The surface this nanobody covers on translation initiation factor SUI1 from Pseudanabaena has three main parts: a loop carrying an aspartate and two prolines, a helix face rich in lysine and glutamine, and a leucine at the end of another helix.

Target sequence: MTKNRVVYREFGTPEEDDADNNVVDLPPQQQNIRIQATRRGRGGKTVTEVTGFQTTPENLNKLTKQLKNQCGAGGTAKDQAIEIQGDCAQKILQILLSLGYKAKVSGGK

Starting nanobody, numbered sequentially rather than by an antibody scheme: QVQLQESGGGLVQPGGSLRLSCAASGSVSDILYMGWYRQPPGKQREWVATISDSGRAAYADSVKGRFAISRDNAKNTVYLQMNDLKPEDTAVYYCNAATVYGISWGQGTQVTVSS

A model of the two together, with the target as the first chain:
């Protein structure tokens, strides 16, 4: 029962018994992404934080490359989050929506 | 750049099945995931299904339990198995690919479900 980590799984989950049980890799439509532009104590510069991913590190890095390219800005990926230099929240929202993510900008829209 | 070519559309009776294929070429190593959308006559394009790089699938509610998306990584091809087809499934079906450069779309394949 607890071996499978799922009480009501009637058919095996994808790759769980044959792959790393801690691997998270959901399609974009099953992820709830939040986008927030903040002014941080990091030299007072604005950064756009994108959180709530449930994907592999490889896919997160690929998405980070796309966001950096589209925003014309630097950025990094870490621990299911992406950070883009500058205030790119609305552009990132449109990109993620076009990719099929469920995304919202913090603060209402 | 990634190019996408759909195939497998056609005319089918209600309750029937079709299998669509989408072959990707070009810079395929840049693909994050692939999916299917459809545009019914006189309506906006709507999402149908998406498959992640590892093969995890998500479906629109209207097709869950009837459609199955799968991929063959050796052929860079994604399939949409459509079972128990209904007249409301009539649409042009478009393959898409999310890449590091943005979204690529195919030119579409017609599916018509009619008596």
């Amino acid at each position: 029962m607890t071996k499978n980590r799922v009480v009501y799984r009637e058919f095996g989950t994808p790759e769980e018994d044959d792959a790393d049980n801690n691997v998270v890799d959901l399609p974009p439509q099953q992820q709830n992404i939040r986008i927030q532009a903040t002014r941080r104590g990091r030299g007072g510069k604005t950064v756009t934080e994108v959180t709530g991913f449930q994907t592999t590190p490889e896919n997160l890095n690929k998405l980070t490359k796309q966001l950096k390219n589209q925003c014309g800005a630097g950025g990094t990926a870490k621990d299911q989050a992406i950070e883009i230099q500058g205030d790119c929240a609305q552009k990132i929202l449109q990109i993620l929506l076009s990719l099929g993510y469920k995304a919202k900008v913090s603060g209402g829209k | 750049q990634v190019q996408l070519q759909e195939s497998g559309g056609g005319l089918v009776q209600p309750g029937g099945s079709l299998r669509l294929s989408c072959a990707a070429s070009g810079s395929v190593s840049d693909i994050l995931y692939m999916g299917w959308y459809r545009q019914p006559p006189g309506k906006q394009r709507e999402w149908v299904a998406t498959i992640s790089d590892s093969g995890r699938a998500a479906y629109a509610d209207s097709v869950k339990g009837r459609f199955a998306i799968s991929r063959d990584n050796a052929k860079n091809t994604v399939y949409l198995q459509m079972n128990d087809l209904k007249p409301e499934d009539t649409a042009v079906y478009y393959c898409n690919a999310a890449t590091v450069y943005g979204i690529s779309w195919g030119q579409g394949t017609q599916v018509t479900v009619s008596s």

Every structure and outcome here is computed, and none has been checked by experiment. Each round mutates the baseline, the best binder so far.

Round 1 makes Y33M and R56Y. In CDR1, Y33 rests on target P28 and L99 and hydrogen-bonds to the latter's backbone; in CDR2, R56 lies against target P27. Is this a better binder?

Prediction: No, a far poorer one, with no reliable pose. Losing the tyrosine's ring and hydroxyl is a plausible cause.

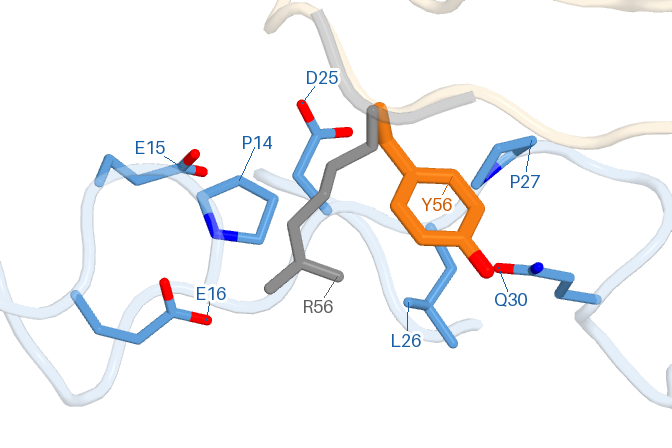
R56Y overlaid on the baseline pose near target P27, with the old side chain gray, the new orange and the target blue. Dashes in these pictures mark polar contacts in a single prediction; the text counts only contacts that most of the models share.

Round 2 pairs R56M with D53S, where the CDR2 aspartate only grazes target D25, N59 and K62. Stronger, weaker or unchanged?

Prediction: About unchanged, so the baseline stays. S53 hydrogen-bonds to target D25, M56 trades target P27 for D25, and binder L32 reaches target N59. Gains and losses may cancel.

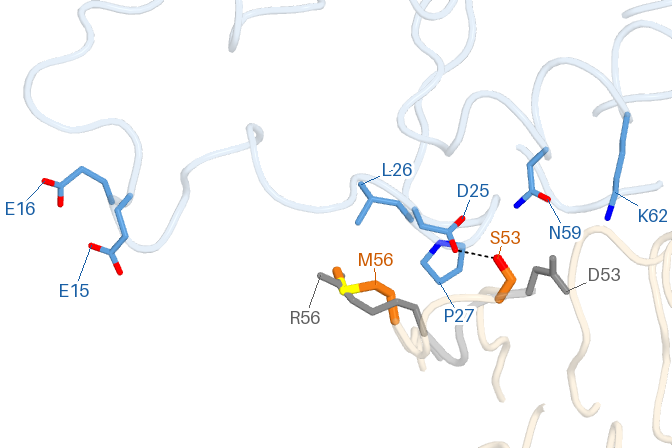
R56M and D53S near target D25, P27 and N59.

Round 3 combines D53S with L32D, replacing a CDR1 leucine that leans on target K62. How does the bound state respond?

Prediction: It is greatly destabilised, and its geometry is uncertain. Aspartate may look like a partner for lysine, but leucine probably suits that residue's hydrocarbon stem.

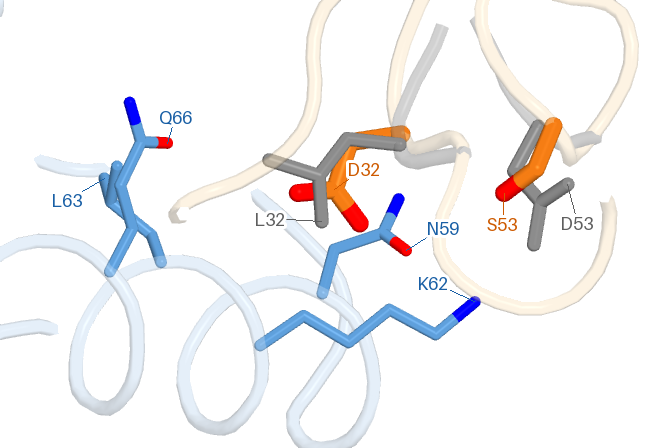
L32D and D53S overlaid on the baseline pose near target N59 and K62.

Round 4 joins L32D to S52M, in CDR2, where the serine hydrogen-bonds to target D25. Would you agree that this binds better?

Prediction: Disagree; it binds far worse and cannot be placed reliably. It probably sacrifices both a nonpolar contact and a hydrogen bond.

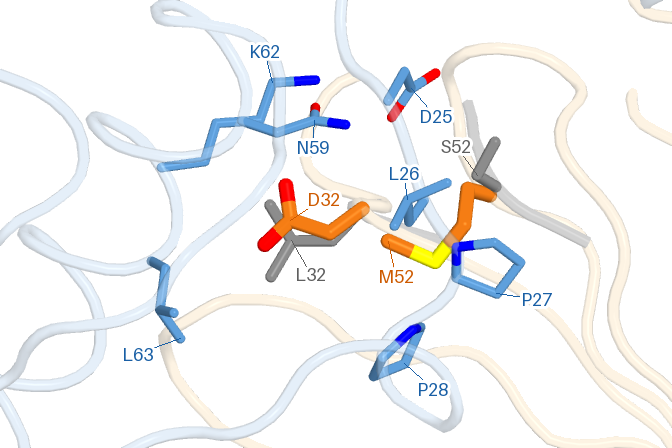
S52M and L32D overlaid on the baseline pose near target D25 and K62.

Round 5 makes T50S and S54D in CDR2. T50 touches target P28 and hydrogen-bonds to Q29, while S54 holds target D25 through backbone and side chain. What happens to the strength of the complex?

Prediction: It falls sharply, leaving no dependable pose. D54 likely repels target D25, and S50 lacks threonine's methyl group for packing.

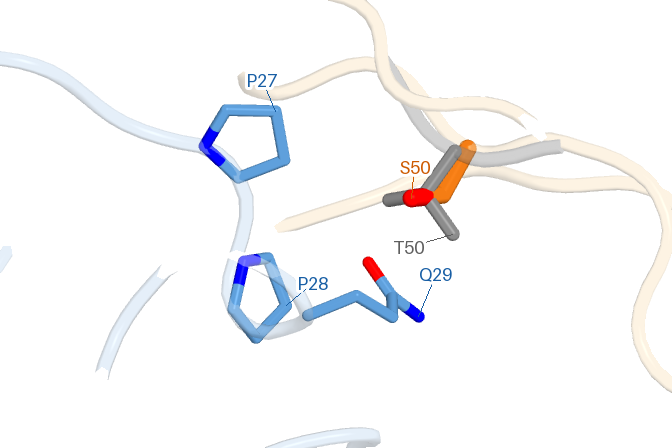
T50S overlaid on the baseline pose beside target P27, P28 and Q29.

Round 6 brings Y33R and V100S, replacing the ring on target P28 and a CDR3 valine against target K62. Does binding improve?

Prediction: No, it is much poorer, with no clear docking. Both replacements are more polar and may pack badly here.

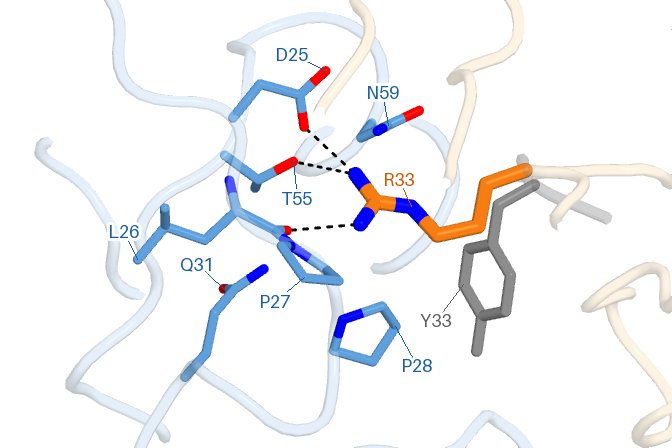
Y33R near target P28, Q31 and T55.

Round 7 makes V100H and I103L in CDR3, where the old residues meet target K62 and L99 respectively. Is the binder stronger, weaker or the same?

Prediction: Much weaker, and its placement is unresolved. Both mutations remove branching next to the backbone, which may matter for fit.

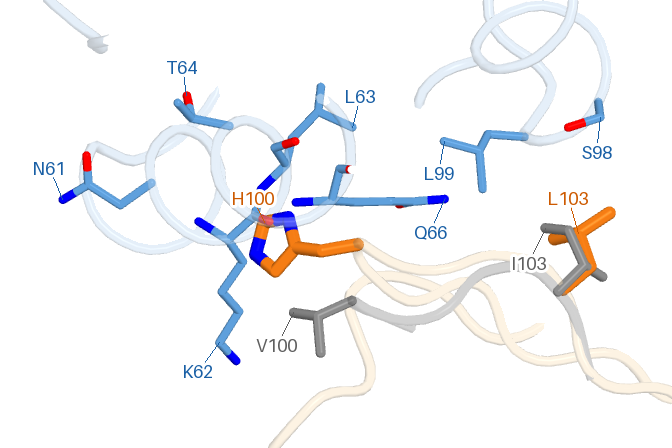
V100H and I103L overlaid on the baseline pose near target K62 and L99.

Round 8 combines D53S and V100I, changing the aspartate near target D25 and the valine on target K62. What is the effect on the bound state?

Prediction: It is stabilised, and both mutations enter the baseline. S53 hydrogen-bonds to target D25, and I100 keeps the contact with target K62. Relief of charge repulsion and a larger nonpolar surface may both contribute.

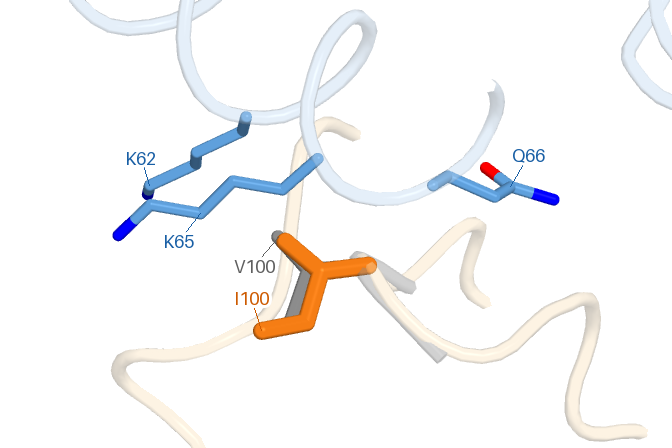
V100I beside target K62, K65 and Q66.

Round 9 tries L32N and R56Y. L32 now contacts target K62 and L63, while R56 touches target P27 and hydrogen-bonds to the target D20 backbone. The claim is tighter binding: agree or disagree?

Prediction: Disagree; binding is far worse. Y56 lies on target L26 and P27, but N32 hardly reaches the helix. The binder shifts, and S29, I31 and Y33 lose hydrogen bonds, suggesting that CDR1 has come loose.

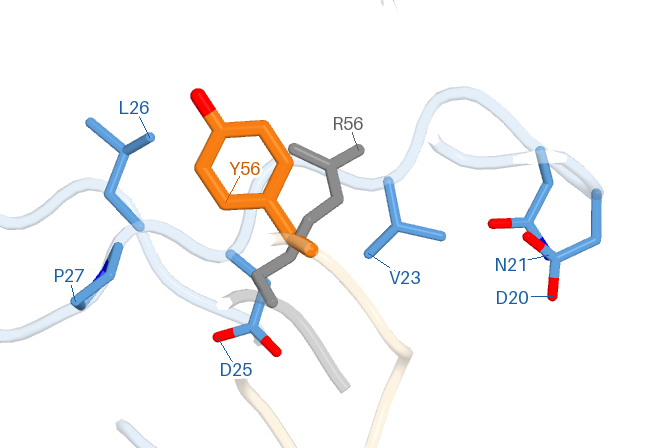
R56Y near target D20, L26 and P27.

Round 10 makes S54N and I100F, at the contacts with target D25 and K62 respectively. What does this do to the complex?

Prediction: It weakens it greatly, and no trustworthy pose emerges. Either larger side chain could crowd its site.

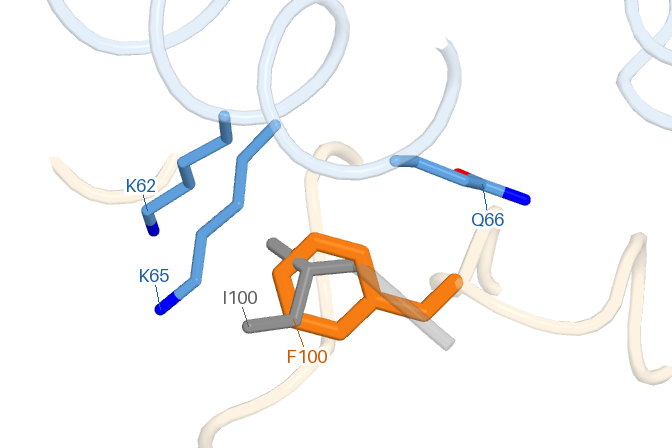
I100F beside target K62, K65 and Q66.

Round 11 pairs L32I, at the contact with target K62 and L63, with A58P, where the CDR2 alanine sits against target P27 and Q30. Does this beat the baseline?

Prediction: No, it binds far more poorly, without a settled pose. Proline may distort the backbone, or isoleucine's branching may fit the helix badly.

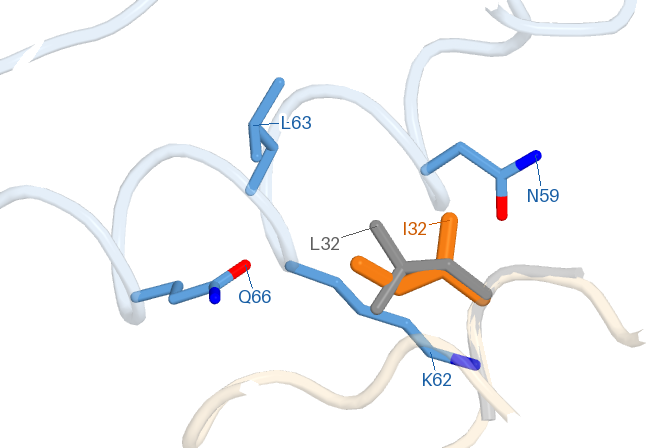
L32I near target N59, K62 and L63.

Round 12 introduces I31Y and I100Q. Both old residues meet target K62, I31 in CDR1 through a backbone hydrogen bond and I100 through packing. Stronger, weaker or no change?

Prediction: Far weaker. The binder moves, both new residues merely brush the helix, and L32 loses target L63. The grip around target K62 seems sensitive to side-chain shape.

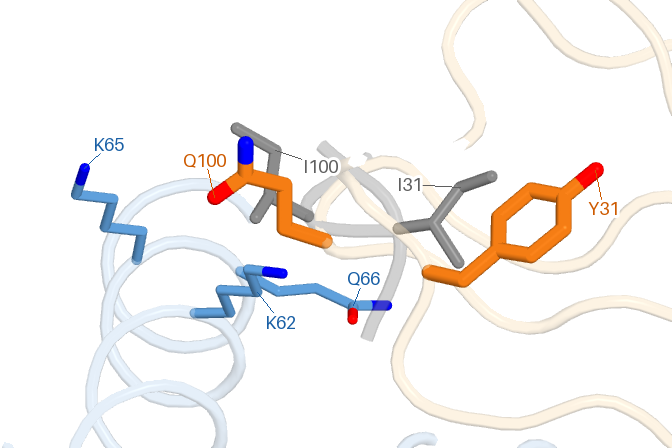
I100Q and I31Y near target K62, K65 and Q66.

Round 13 combines A58E with I100F, replacing the alanine on target P27 and Q30 and the isoleucine on target K62. How does the bound state fare?

Prediction: It is strongly destabilised, with no credible pose. Both I100F variants fare badly, though glutamate could also be too large for alanine's place.

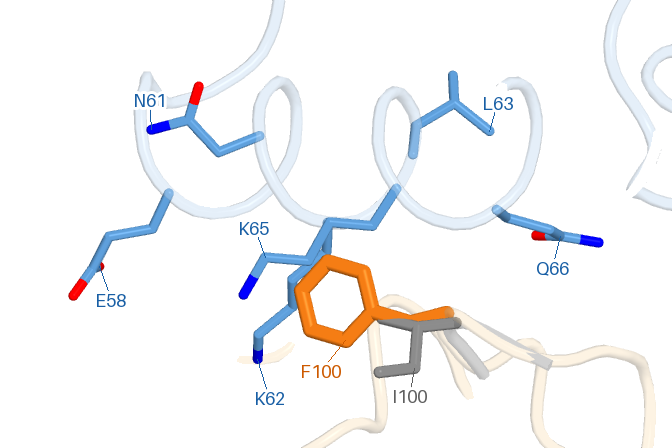
I100F overlaid on the baseline pose near target K62 and K65.

Round 14 makes S53E and Y101D. S53 hydrogen-bonds to target D25, while binder Y101 in CDR3 skims target Q66 and Q70. Would you agree that binding improves?

Prediction: Disagree; it worsens. E53 loses the hydrogen bond and sits near target E58, and S54 no longer packs against target D25. Repulsion between like charges is a likely contributor.

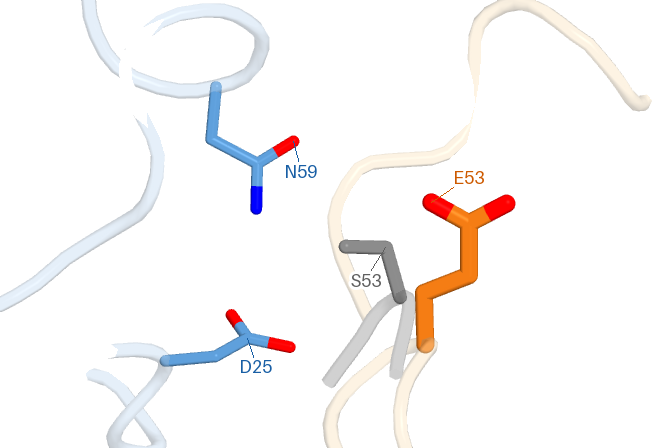
S53E near target D25 and N59.

Round 15 tries Y33N and A58D, replacing residues that cover target P28 and P27 respectively. What becomes of the complex's strength?

Prediction: It drops steeply, and the pose is uncertain. Small polar groups probably cover proline rings less well than an aromatic ring and a methyl do.

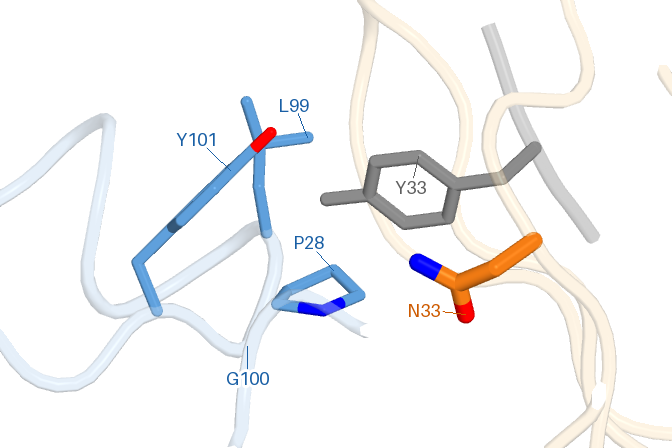
Y33N near target P28 and L99.

Round 16 makes T50I and R56W. Both old residues touch target P27; T50 also meets target P28 and hydrogen-bonds to Q29, and R56 bonds to the target D20 backbone. Is this binder better?

Prediction: No, it is far poorer, with no convincing placement. Isoleucine cannot supply threonine's hydrogen bond, and tryptophan may be too bulky.

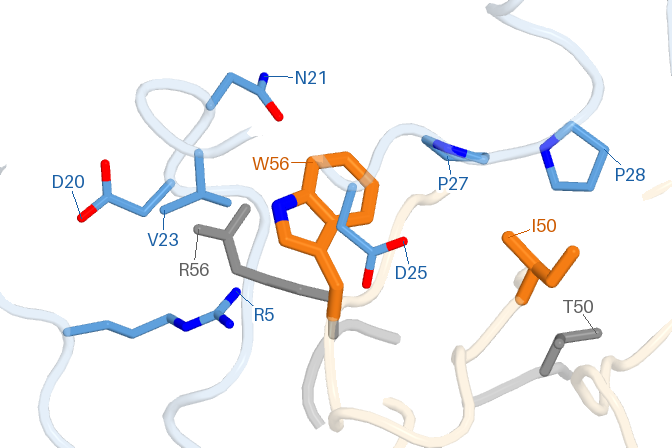
R56W and T50I near target D20, P27 and P28.

Round 17 brings D30S and L32F to CDR1. D30 has no lasting target contact, and L32 rests on target K62 and L63. Stronger, weaker or level?

Prediction: Stronger, and both mutations join the baseline. F32 spans target N59, K62 and L63, while S30 only grazes K62. Binder Y33 exchanges its hydrogen bond to target L99 for bonds to Q31 and T55, and the binder's T99 backbone bonds to target Q66. The broader ring plausibly helps, although removing D30's charge may too.

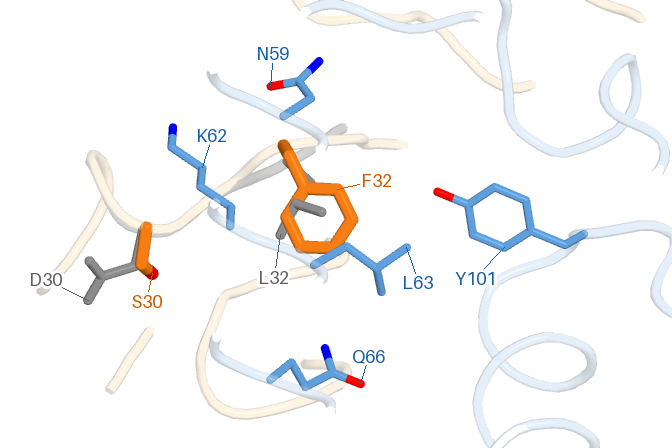
L32F and D30S near target N59, K62 and L63.

Round 18 makes F32M and I103V, replacing that ring on the helix and the isoleucine against target S98 and L99. How is the bound state affected?

Prediction: It is essentially unaltered, so the baseline stands. M32 keeps the ring's partners and adds a backbone hydrogen bond to target N59, while V103 retains only target L99. Binder Y33 returns to its earlier bond, and T99 loses its own. Methionine appears able to stand in for the ring.

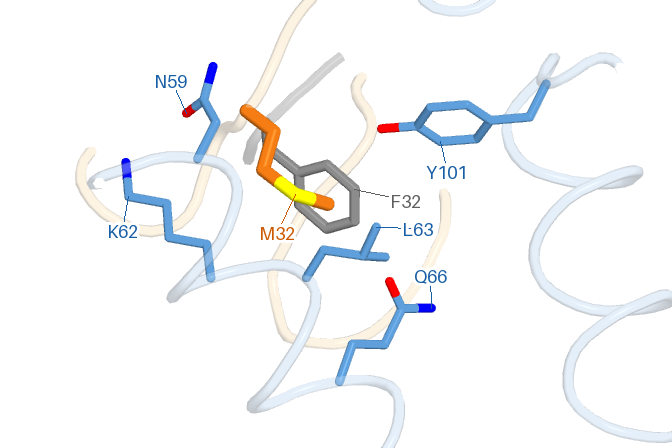
F32M near target N59, K62 and L63.

Round 19 pairs F32M with T99S, where the CDR3 threonine's backbone bonds to target Q66. The claim is a better binder: agree or disagree?

Prediction: Disagree; it is about equal, and neither mutation is kept. M32 again covers the helix and bonds to target N59, while S99 scarcely meets target Q66. Added packing of binder S52 and R56 on target P27 may offset that loss.

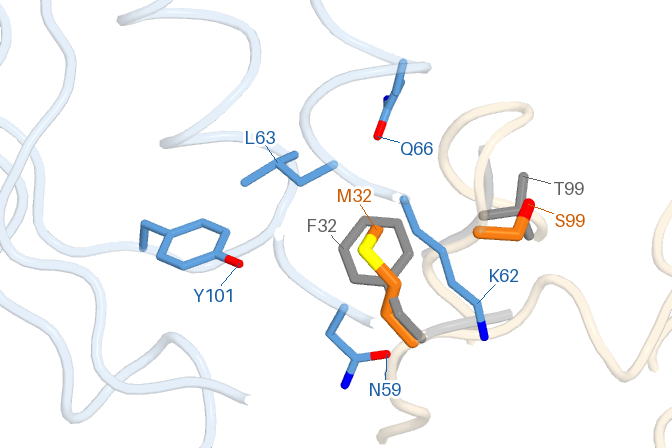
F32M and T99S near target N59, K62 and Q66.

The best design is that of round 17, carrying D30S, L32F, D53S and V100I. It is predicted to bind far better than the starting nanobody, with moderate confidence in the modelled interface.

Final sequence: QVQLQESGGGLVQPGGSLRLSCAASGSVSSIFYMGWYRQPPGKQREWVATISSSGRAAYADSVKGRFAISRDNAKNTVYLQMNDLKPEDTAVYYCNAATIYGISWGQGTQVTVSS

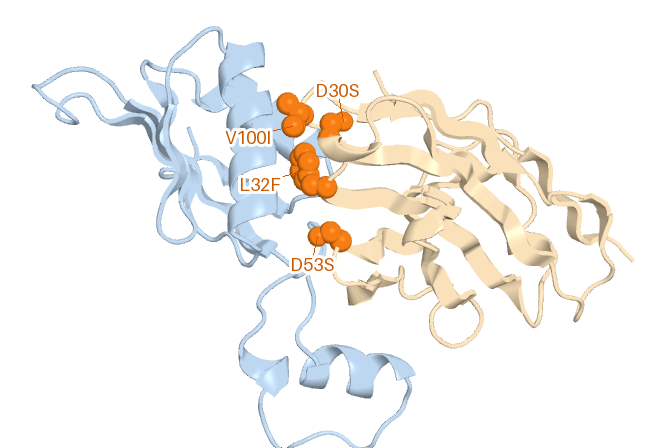
The final complex, with the target pale blue, the binder pale orange and side chains changed from the start as orange spheres.

Against the target helix, the predictions favor nonpolar side chains of particular shapes: phenylalanine or methionine at binder position 32, across target N59, K62 and L63, and isoleucine at 100, on target K62 and K65. Around target D25 they favor small, neutral hydrogen-bond donors, the serines at binder positions 52 to 54. They also favor keeping binder Y33, W47, T50 and A58 along the proline loop, and isoleucine or valine at 103 against target L99.

The predictions disfavor acidic residues at binder positions 53, 54 and 58, short polar ones at 32, polar or aromatic ones at 100, and loss of Y33. Because every round changes two residues, each of these preferences is an inference from paired mutations.